# Changes to a helical minibinder against a TadE-like protein

The target was a TadE-like domain-containing protein from Catenulispora, possibly a single domain of it.

Target sequence: MPLVVFVLMLIIQAGAYYHAQQVAKMAADRAVAVARTEYGTAGFGQVQADRVLKVVGDGSLSDARVNVTRASNEVTVALHANAPHFVPFWPTTISVVSSGPVEAFDEGGHRG

Starting minibinder sequence: NAAIKKIKQFIKMIKMKIKYAEKRIEKLEKRLEELREEGEEEEAEEVAEEIMQLIQLLKVMKFDYSLAAIALKIAEEEEEKEKEKEKKEKQ

Predicted structure:
């Protein structure tokens, strides 16, 4: 196999890996957007992430696992998956973390 | 040979995903118009953000496709050169 073809396969692998990371980022960001709303839940975030992965991520990611955590002030979404690979030594694991503040209206504007 | 096969397989996969993303964007654009006509501005904004993310993803996929197409052409030309060289060496 000529060196030129091998280098081209590495470039394609990098592109595929980058694409998979962008899909994962999109899924995590959309999950945060839903889970951080005033009436949002970790479960709503989970459903949204799963929908994005099903619609956009099919074939670009495998074994995707999404963990959504809604704390009092912050939502965190961690997504782990595998990207397709052309070369045996290229890392296939993808990990993305996205977070955002929980939306809250200031209703406690009491005197003081 | 194996490299050419893998590149062709990647091209097939990415072309399908490009088509899917374009169709999804079209669907969401129609839904966005409907939501704005109904005055559902909060839901419309969420749909608009999804469209923007899909457009960014589409740009990345089209760039990857272009690179893979170039890589395939070069790999096929290299294979043809090797076959011609082998023919000339066999007397």
């Amino acid at each position: 196999m000529p060196l030129v073809v091998f280098v081209l396969m590495l470039i394609i692998q990098a592109g595929a890996y980058y694409h998979a990371q962008q899909v994962a980022k999109m899924a995590a960001d959309r999950a945060v957007a839903v889970a951080r709303t005033e009436y949002g839940t970790a479960g709503f975030g989970q459903v949204q992430a799963d929908r994005v992965l099903k619609v956009v991520g099919d074939g670009s990611l495998s074994d995707a696992r999404v963990n959504v955590t809604r704390a009092s002030n912050e939502v965190t979404v961690a997504l782990h998956a595998n990207a397709p690979h052309f070369v045996p030594f290229w890392p296939t694991t993808i990990s993305v973390v996205s977070s955002g503040p929980v939306e809250a209206f200031d209703e406690g504007g009491h005197r003081g | 040979n194996a490299a050419i096969k893998k590149i062709k397989q990647f091209i097939k996969m990415i072309k399908m995903k490009i088509k899917y993303a374009e169709k999804r964007i079209e669907k969401l654009e129609k839904r966005l118009e409907e939501l704005r006509e109904e005055g559902e501005e909060e839901e419309a904004e969420e749909v608009a953000e999804e469209i923007m993310q899909l457009i960014q993803l589409l740009k990345v996929m089209k760039f990857d496709y272009s690179l893979a197409a170039i890589a395939l052409k070069i790999a096929e030309e290299e294979e043809e050169k090797e076959k011609e060289k082998e023919k000339k060496e066999k007397q």

All structures and changes in binding described here were computed, and none was measured.

## The middle of the interface

Design 1 made the change V60F, and its predicted grip on the target loosened. Val60, in the binder's second helix, had rested against the target's Tyr18 and His19. With phenylalanine there, no reliable pose emerged, perhaps because the rigid ring was too bulky for that space.

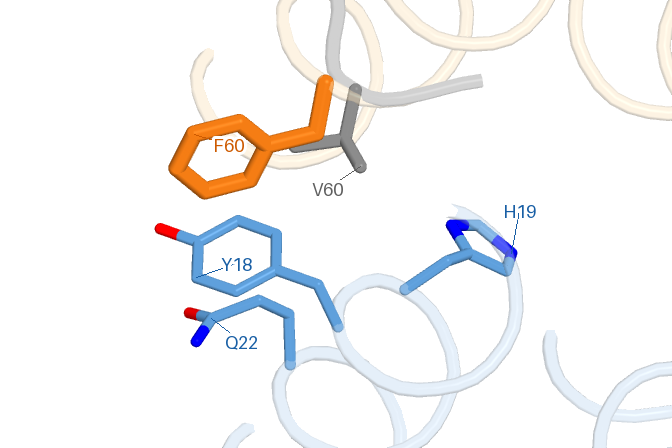
V60F near the target's Tyr18, His19 and Gln22, with the old side chain in gray, the new one in orange and target residues in blue. Each close-up shows one of several predicted models, with close polar atoms joined by dashes; only those that persist from model to model count as bonds in the text.

In this model, design 2, Y20I/Q53M, appeared to leave the binder worse at binding. Tyr20 in the first helix had touched the target's Val55, and Gln53 in the second had lain against its Met26. Both replacements removed polar groups, but the placement of the variant was too uncertain to show which mattered.

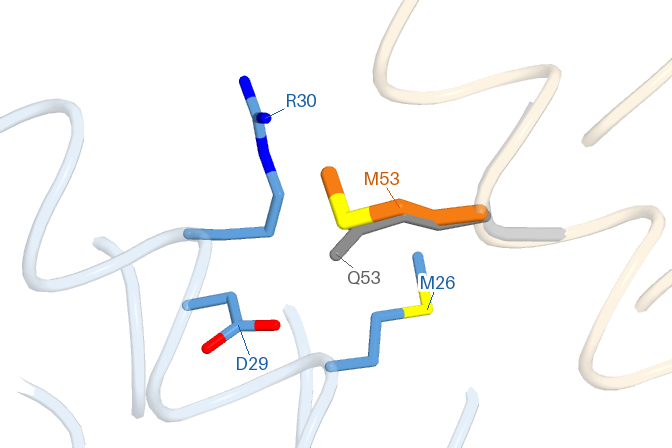
Q53M, with the variant laid onto the earlier pose, beside the target's Met26, Asp29 and Arg30.

Design 3, E49Q/E50D, likely disfavored complex formation. The binder's Glu49 had formed a salt bridge with the target's Arg30, while Glu50 leaned on the target's Met26. One change removed a charge and the other shortened a side chain, and the pair gave no dependable pose.

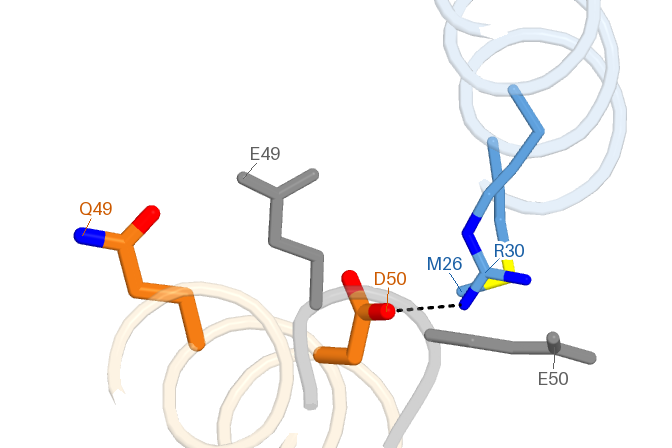
E49Q and E50D near the target's Met26 and Arg30.

Design 4, bearing L54G, was predicted to underperform the parent sequence. Leu54 had sat against the target's Met26 and Val56, and the glycine variant could not be placed with confidence. Glycine offers no side chain to bury and tends to destabilize helices, either of which could explain the result.

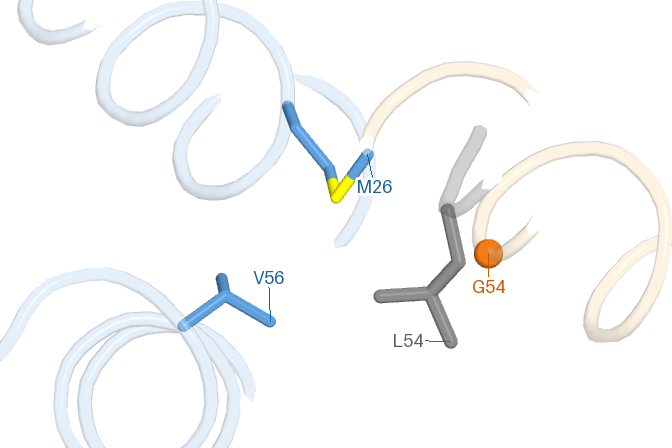
L54G beside the target's Met26 and Val56.

## Along the second helix

With E49Q/E78Q, design 5, the modelled grip neither tightened nor loosened, so the parent sequence was kept. Gln49 lost the salt bridge to the target's Arg30, while Gln78 settled against the target's Pro2, which the glutamate had only grazed. Either the bridge was dispensable here or the new contact made up for it.

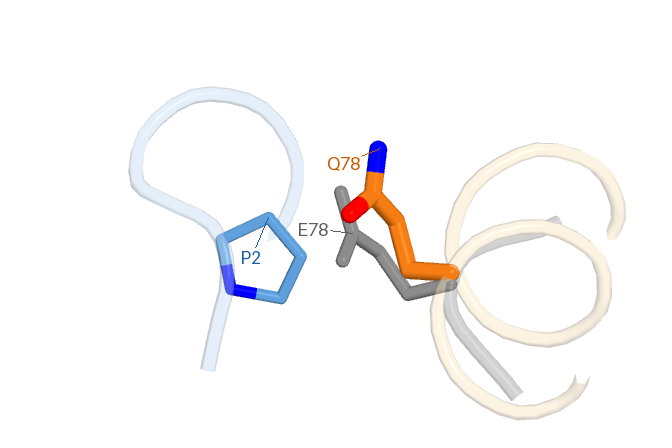
E78Q near the target's Pro2, with the old binder laid onto the new pose.

Design 6, E45K, appeared in the model to improve binding, and it became the parent sequence. Neither glutamate nor lysine at this position held a steady contact with the target. Farther along the helix, the binder's Leu67 gained a contact with the target's Ile12. Reversing a charge in a glutamate-rich stretch may have steadied the helix, but the contacts did not establish a cause.

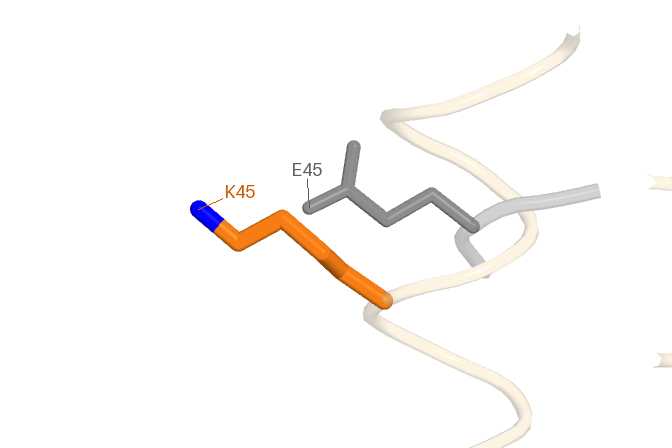
E45K, with no target residue close enough to be drawn.

Design 7, A68G/A75V, likely hindered complex formation. Gly68 gave up the alanine's faint contact with the target's Ile12, and Val75 met the target's Val5 as Ala75 had. Other contacts shifted: the binder's Ile74 reached the target's Leu8, but its Asp64 lost contact with the target's Ile12 and Gly15 and a hydrogen bond to the Ala16 backbone. Both new residues favor helices less than alanine does, which may have contributed.

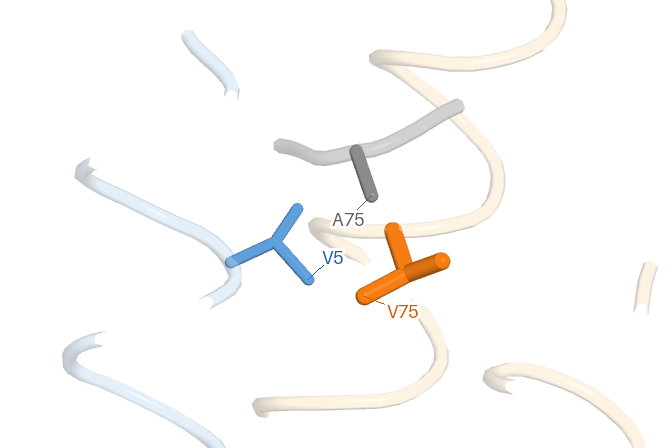
A75V beside the target's Val5.

Design 8, carrying Q53M alone, was predicted to fall far below the parent sequence. In that parent, Gln53 both lay against the target's Met26 and hydrogen-bonded to its Asp29. Methionine could offer the nonpolar surface but not that bond, and no credible pose was found. Together with design 2, this suggested that the amide was important.

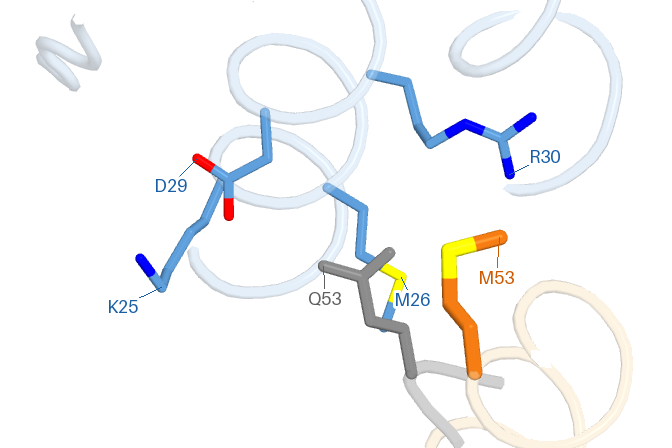
Q53M among the target's Lys25, Met26, Asp29 and Arg30.

## Where both helices meet the target

In design 9, Y20W/M61H, the computed grip loosened sharply. The binder's Tyr20 had only brushed the target's Val55, while Met61 lay against the target's His19. A larger ring at 20 or a stiffer, more polar residue at 61 might have fitted poorly, but without a trustworthy pose the two could not be separated.

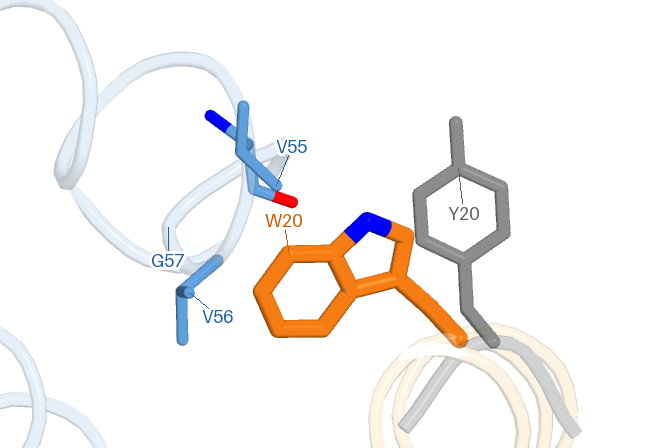
Y20W, with the variant laid onto the earlier pose, near the target's Val55, Val56 and Gly57.

Design 10, F10M/E50R, left the binder no better or worse at binding in this model and was not carried forward. Met10 kept the phenylalanine's contacts with the target's Ile12 and Phe86 but not Ala16. Arg50 replaced a salt bridge to the target's Arg30 with a close approach of like charges. New contacts may have offset this, as the binder's Met13 reached the target's Pro84 and Phe86, and its Tyr20 hydrogen-bonded to the target's Asp58.

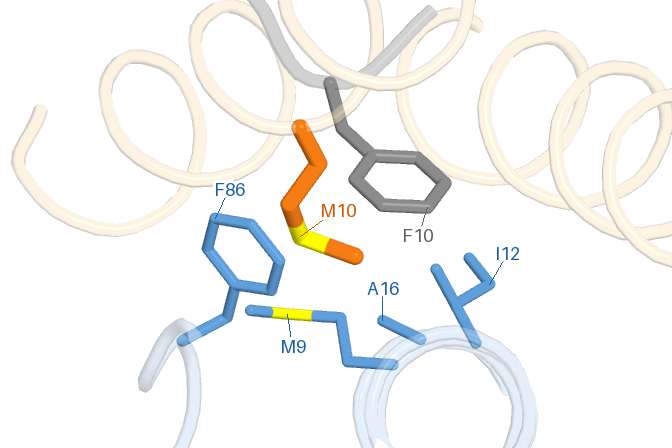
F10M near the target's Met9, Ile12, Ala16 and Phe86.

Design 11, K6E, likely disfavored complex formation, and strongly. Lys6, early in the first helix, had lain against Phe86 in a target loop. Lysine's long hydrocarbon stem and positive tip can both suit an aromatic neighbor, whereas glutamate is shorter and negative. That mismatch may be why the prediction settled on no clear pose.

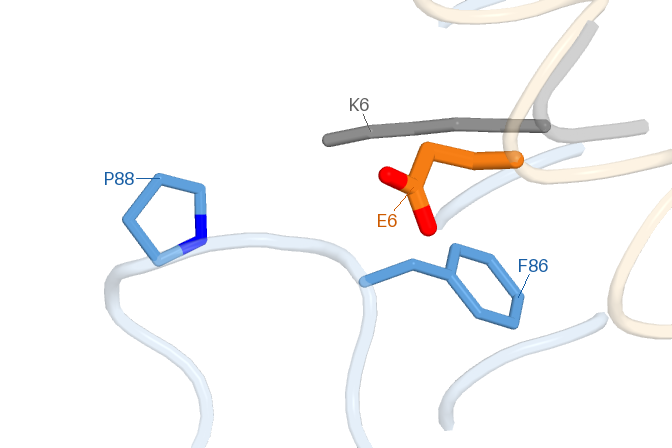
K6E near the target's Phe86 and Pro88.

Design 12, bearing F10Y/V60L, outperformed the parent sequence in the prediction and replaced it. Tyr10 preserved the contacts with the target's Ile12, Ala16 and Phe86. Leu60 stayed on the target's Tyr18 and traded His19 for Gln22. The binder's Lys6, Ile7 and Ile74 also picked up the target's Met9, Ile12 and Leu8, respectively, although Leu57 and Asp64 lost contacts. Leucine may have added reach without the bulk of the phenylalanine in design 1, but neither change was tested alone.

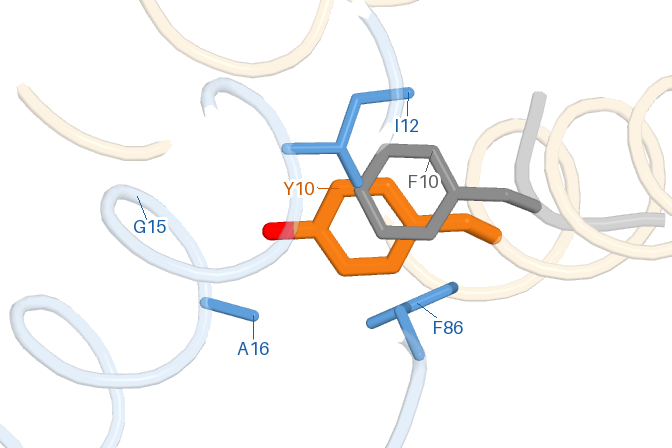
F10Y among the target's Ile12, Gly15, Ala16 and Phe86.

The predicted hold of design 13, K6M/A21I, weakened. Met6 touched the target's Met9 and Phe86 just as lysine had, and Ile21 reached the target's Val56, where alanine had made no steady contact. Meanwhile, the binder's Leu57 came away from the target's Met26. The lost charge at 6 or the extra bulk at 21 may have outweighed the added nonpolar contact.

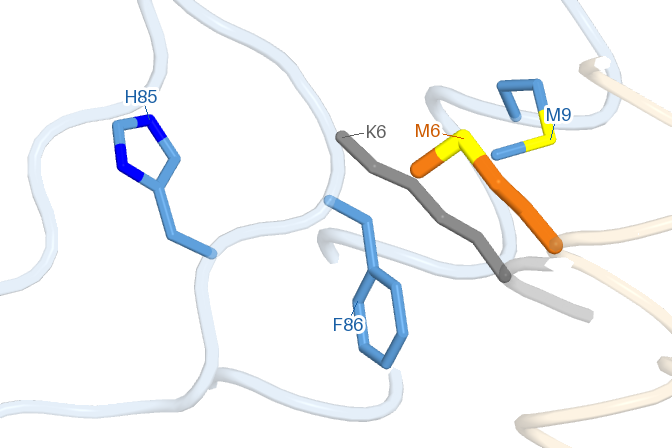
K6M near the target's Met9, His85 and Phe86.

## Around the target's loops and arginines

In the model, design 14, E50D, appeared to make the binder much worse at binding. Glu50 had been resting against the target's Arg30, and the aspartate variant yielded no convincing pose. Aspartate keeps the charge but is one methylene shorter, so in this parent sequence, reach may have mattered more than charge.

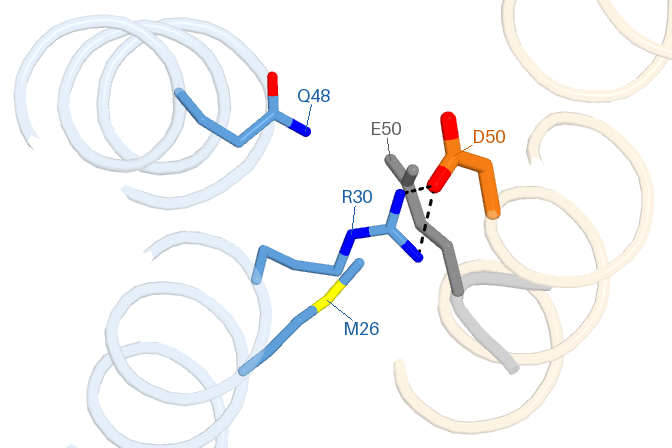
E50D near the target's Met26, Arg30 and Gln48.

Design 15, K17R/M61N, likely favored complex formation and became the parent sequence. Lys17 had hydrogen-bonded to the target's Ser60 and to the backbone of its Val56 and Asp58. Arg17 kept the Ser60 bond and lay against the target's His19 and Gly57 instead. Asn61 retained methionine's contact with His19 and added a hydrogen bond to it. This polar pairing may have outweighed the binder's Lys6 leaving the target's Phe86 and its Arg24 nearing the like-charged target Arg51.

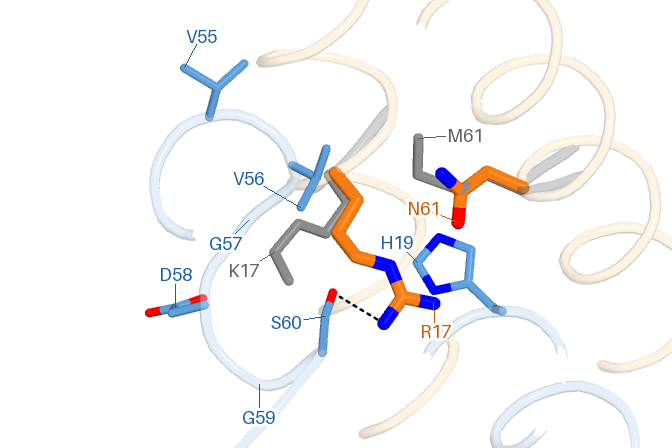
K17R and M61N near the target's His19 and the stretch from Val55 to Ser60.

Design 16, with K6V/R17G, was computed to perform far worse than the parent sequence. Val6 kept contact with the target's Met9 and added Phe86, but Gly17 lost all of the arginine's contacts. The binder's Glu49 also lost its salt bridge to the target's Arg30. Stripping the side chain from 17 seemed a plausible cause, although the valine could have shared the blame.

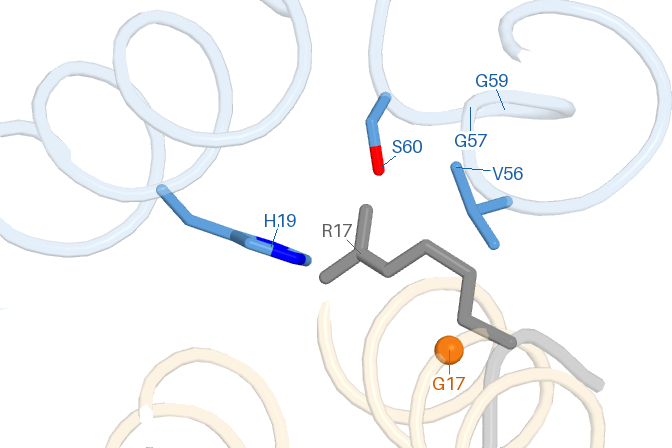
R17G near the target's His19, Val56, Gly57, Gly59 and Ser60.

With E50D/F63H, design 17, the predicted grip tightened, and this became the parent sequence. Where Glu50 had simply leaned on the target's Arg30, Asp50 formed salt bridges with both Arg30 and Arg51. Neither residue at binder position 63 touched the target steadily. Elsewhere, the binder's Lys6 hydrogen-bonded to the target's Phe86 backbone, Glu46 bonded to the target's Gln48, and Arg17 exchanged its His19 and Ser60 contacts for a salt bridge with the target's Asp58.

E50D had fared poorly in designs 3 and 14, so aspartate was not better in itself. Its effect probably depended on His63, on the inherited K17R/M61N, or on both.

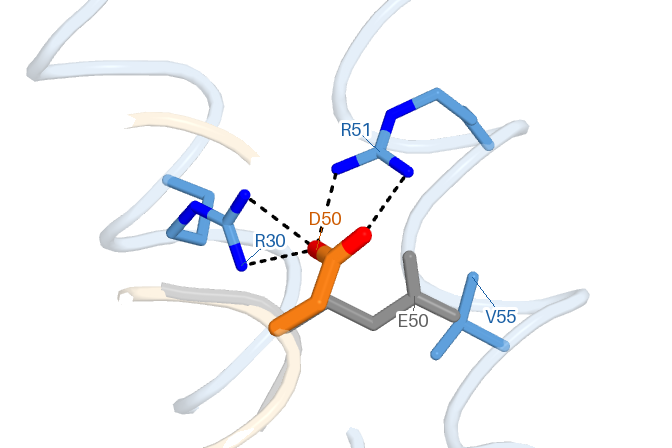
E50D near the target's Arg30, Arg51 and Val55, with the old binder laid onto the new pose.

Design 18, K6E/L54K, appeared to leave the binder far worse at binding in this model. Glu6 still touched the target's Met9 but lost both the contact with Phe86 and the bond to its backbone. Lys54 scarcely reached the target's Val55, against which leucine had nestled. The binder's Glu46 lost its links to the target's Gln48 and Arg51, and Asp50 its bridge to Arg30. Designs 4 and 11 suggested that either position could have contributed.

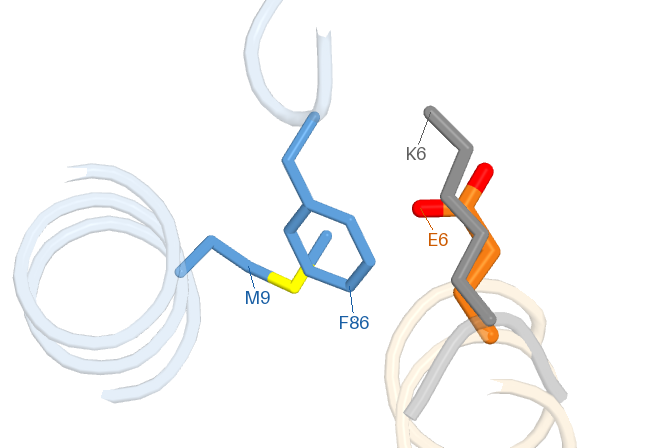
K6E near the target's Met9 and Phe86.

Design 19, E46N/E49G, likely worked against complex formation. Glu46 had hydrogen-bonded to the target's Gln48 and formed a salt bridge with its Arg51, whereas Asn46 bonded to the target's Arg30 instead. Gly49 swapped a salt bridge with Arg30 for a backbone hydrogen bond, and the binder's Lys6 lost its bond to the target's Phe86 backbone. Neutral hydrogen bonds were apparently a poor substitute for charge pairing, and glycine may also have weakened the helix.

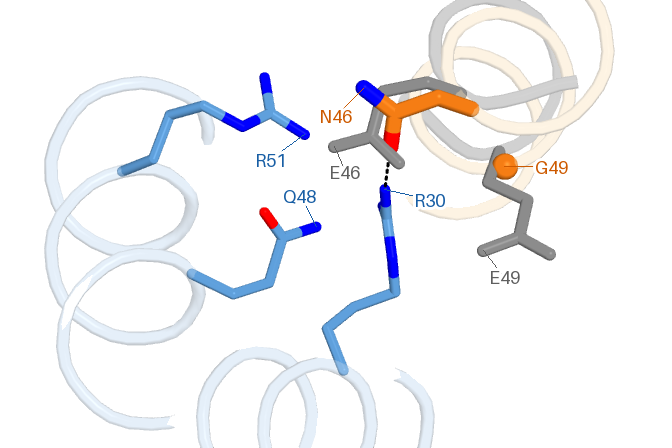
E46N and E49G near the target's Arg30, Gln48 and Arg51.

## What the target wanted

The best design was design 17, which carried F10Y/K17R/E45K/E50D/V60L/M61N/F63H. It was predicted to bind far better than the starting minibinder, with a confidently modelled interface.

Final sequence: NAAIKKIKQYIKMIKMRIKYAEKRIEKLEKRLEELREEGEEEEAKEVAEDIMQLIQLLKLNKHDYSLAAIALKIAEEEEEKEKEKEKKEKQ

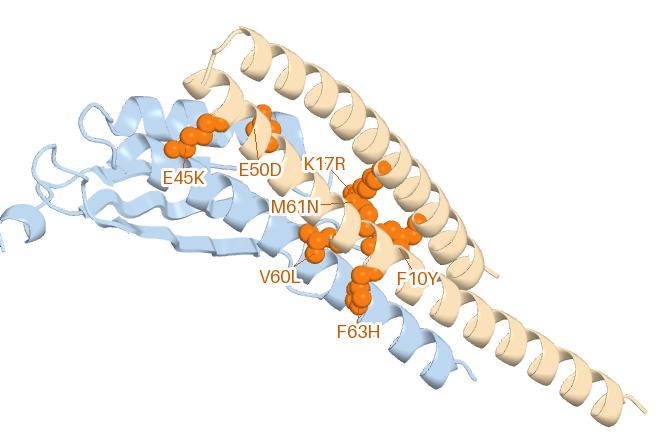
The whole final complex, with the target in pale blue, the binder in pale orange and the side chains that differ from the start as orange spheres.

The predictions favored nonpolar cover for the target's first helix. The binder's Ala3, Ile7, Leu67, Ala71 and Ile74 lay along the target's Leu8, Met9, Ile11 and Ile12, and Tyr10 spanned the target's Ile12 and Phe86. Lysine was preferred at binder position 6, where it could both lie against Phe86 and bond to its backbone. Every design that replaced it ranked lower.

In the middle, the predictions favored leucines at binder positions 54, 57 and 60, against the target's Tyr18, His19, Gln22, Val55 and Val56, with polar partners alongside. In the final model, the binder's Arg17 and Asn61 both engaged the target's Asp58, Asp64 bonded to the target's His19, and Gln53 bonded to the target's Arg30 and Met26 backbone. Acidic side chains at binder positions 46, 49 and 50 paired with the target's Arg30 and Arg51, although designs 5 and 10 tolerated losing one such charge, and the better length at 50 depended on the surrounding sequence.

The changes to avoid on their own were glutamate at 6, methionine at 53, glycine at 54 and phenylalanine at 60, along with aspartate at 50 without its accompanying changes. More broadly, every design that put glycine into a binder helix was predicted to bind less well.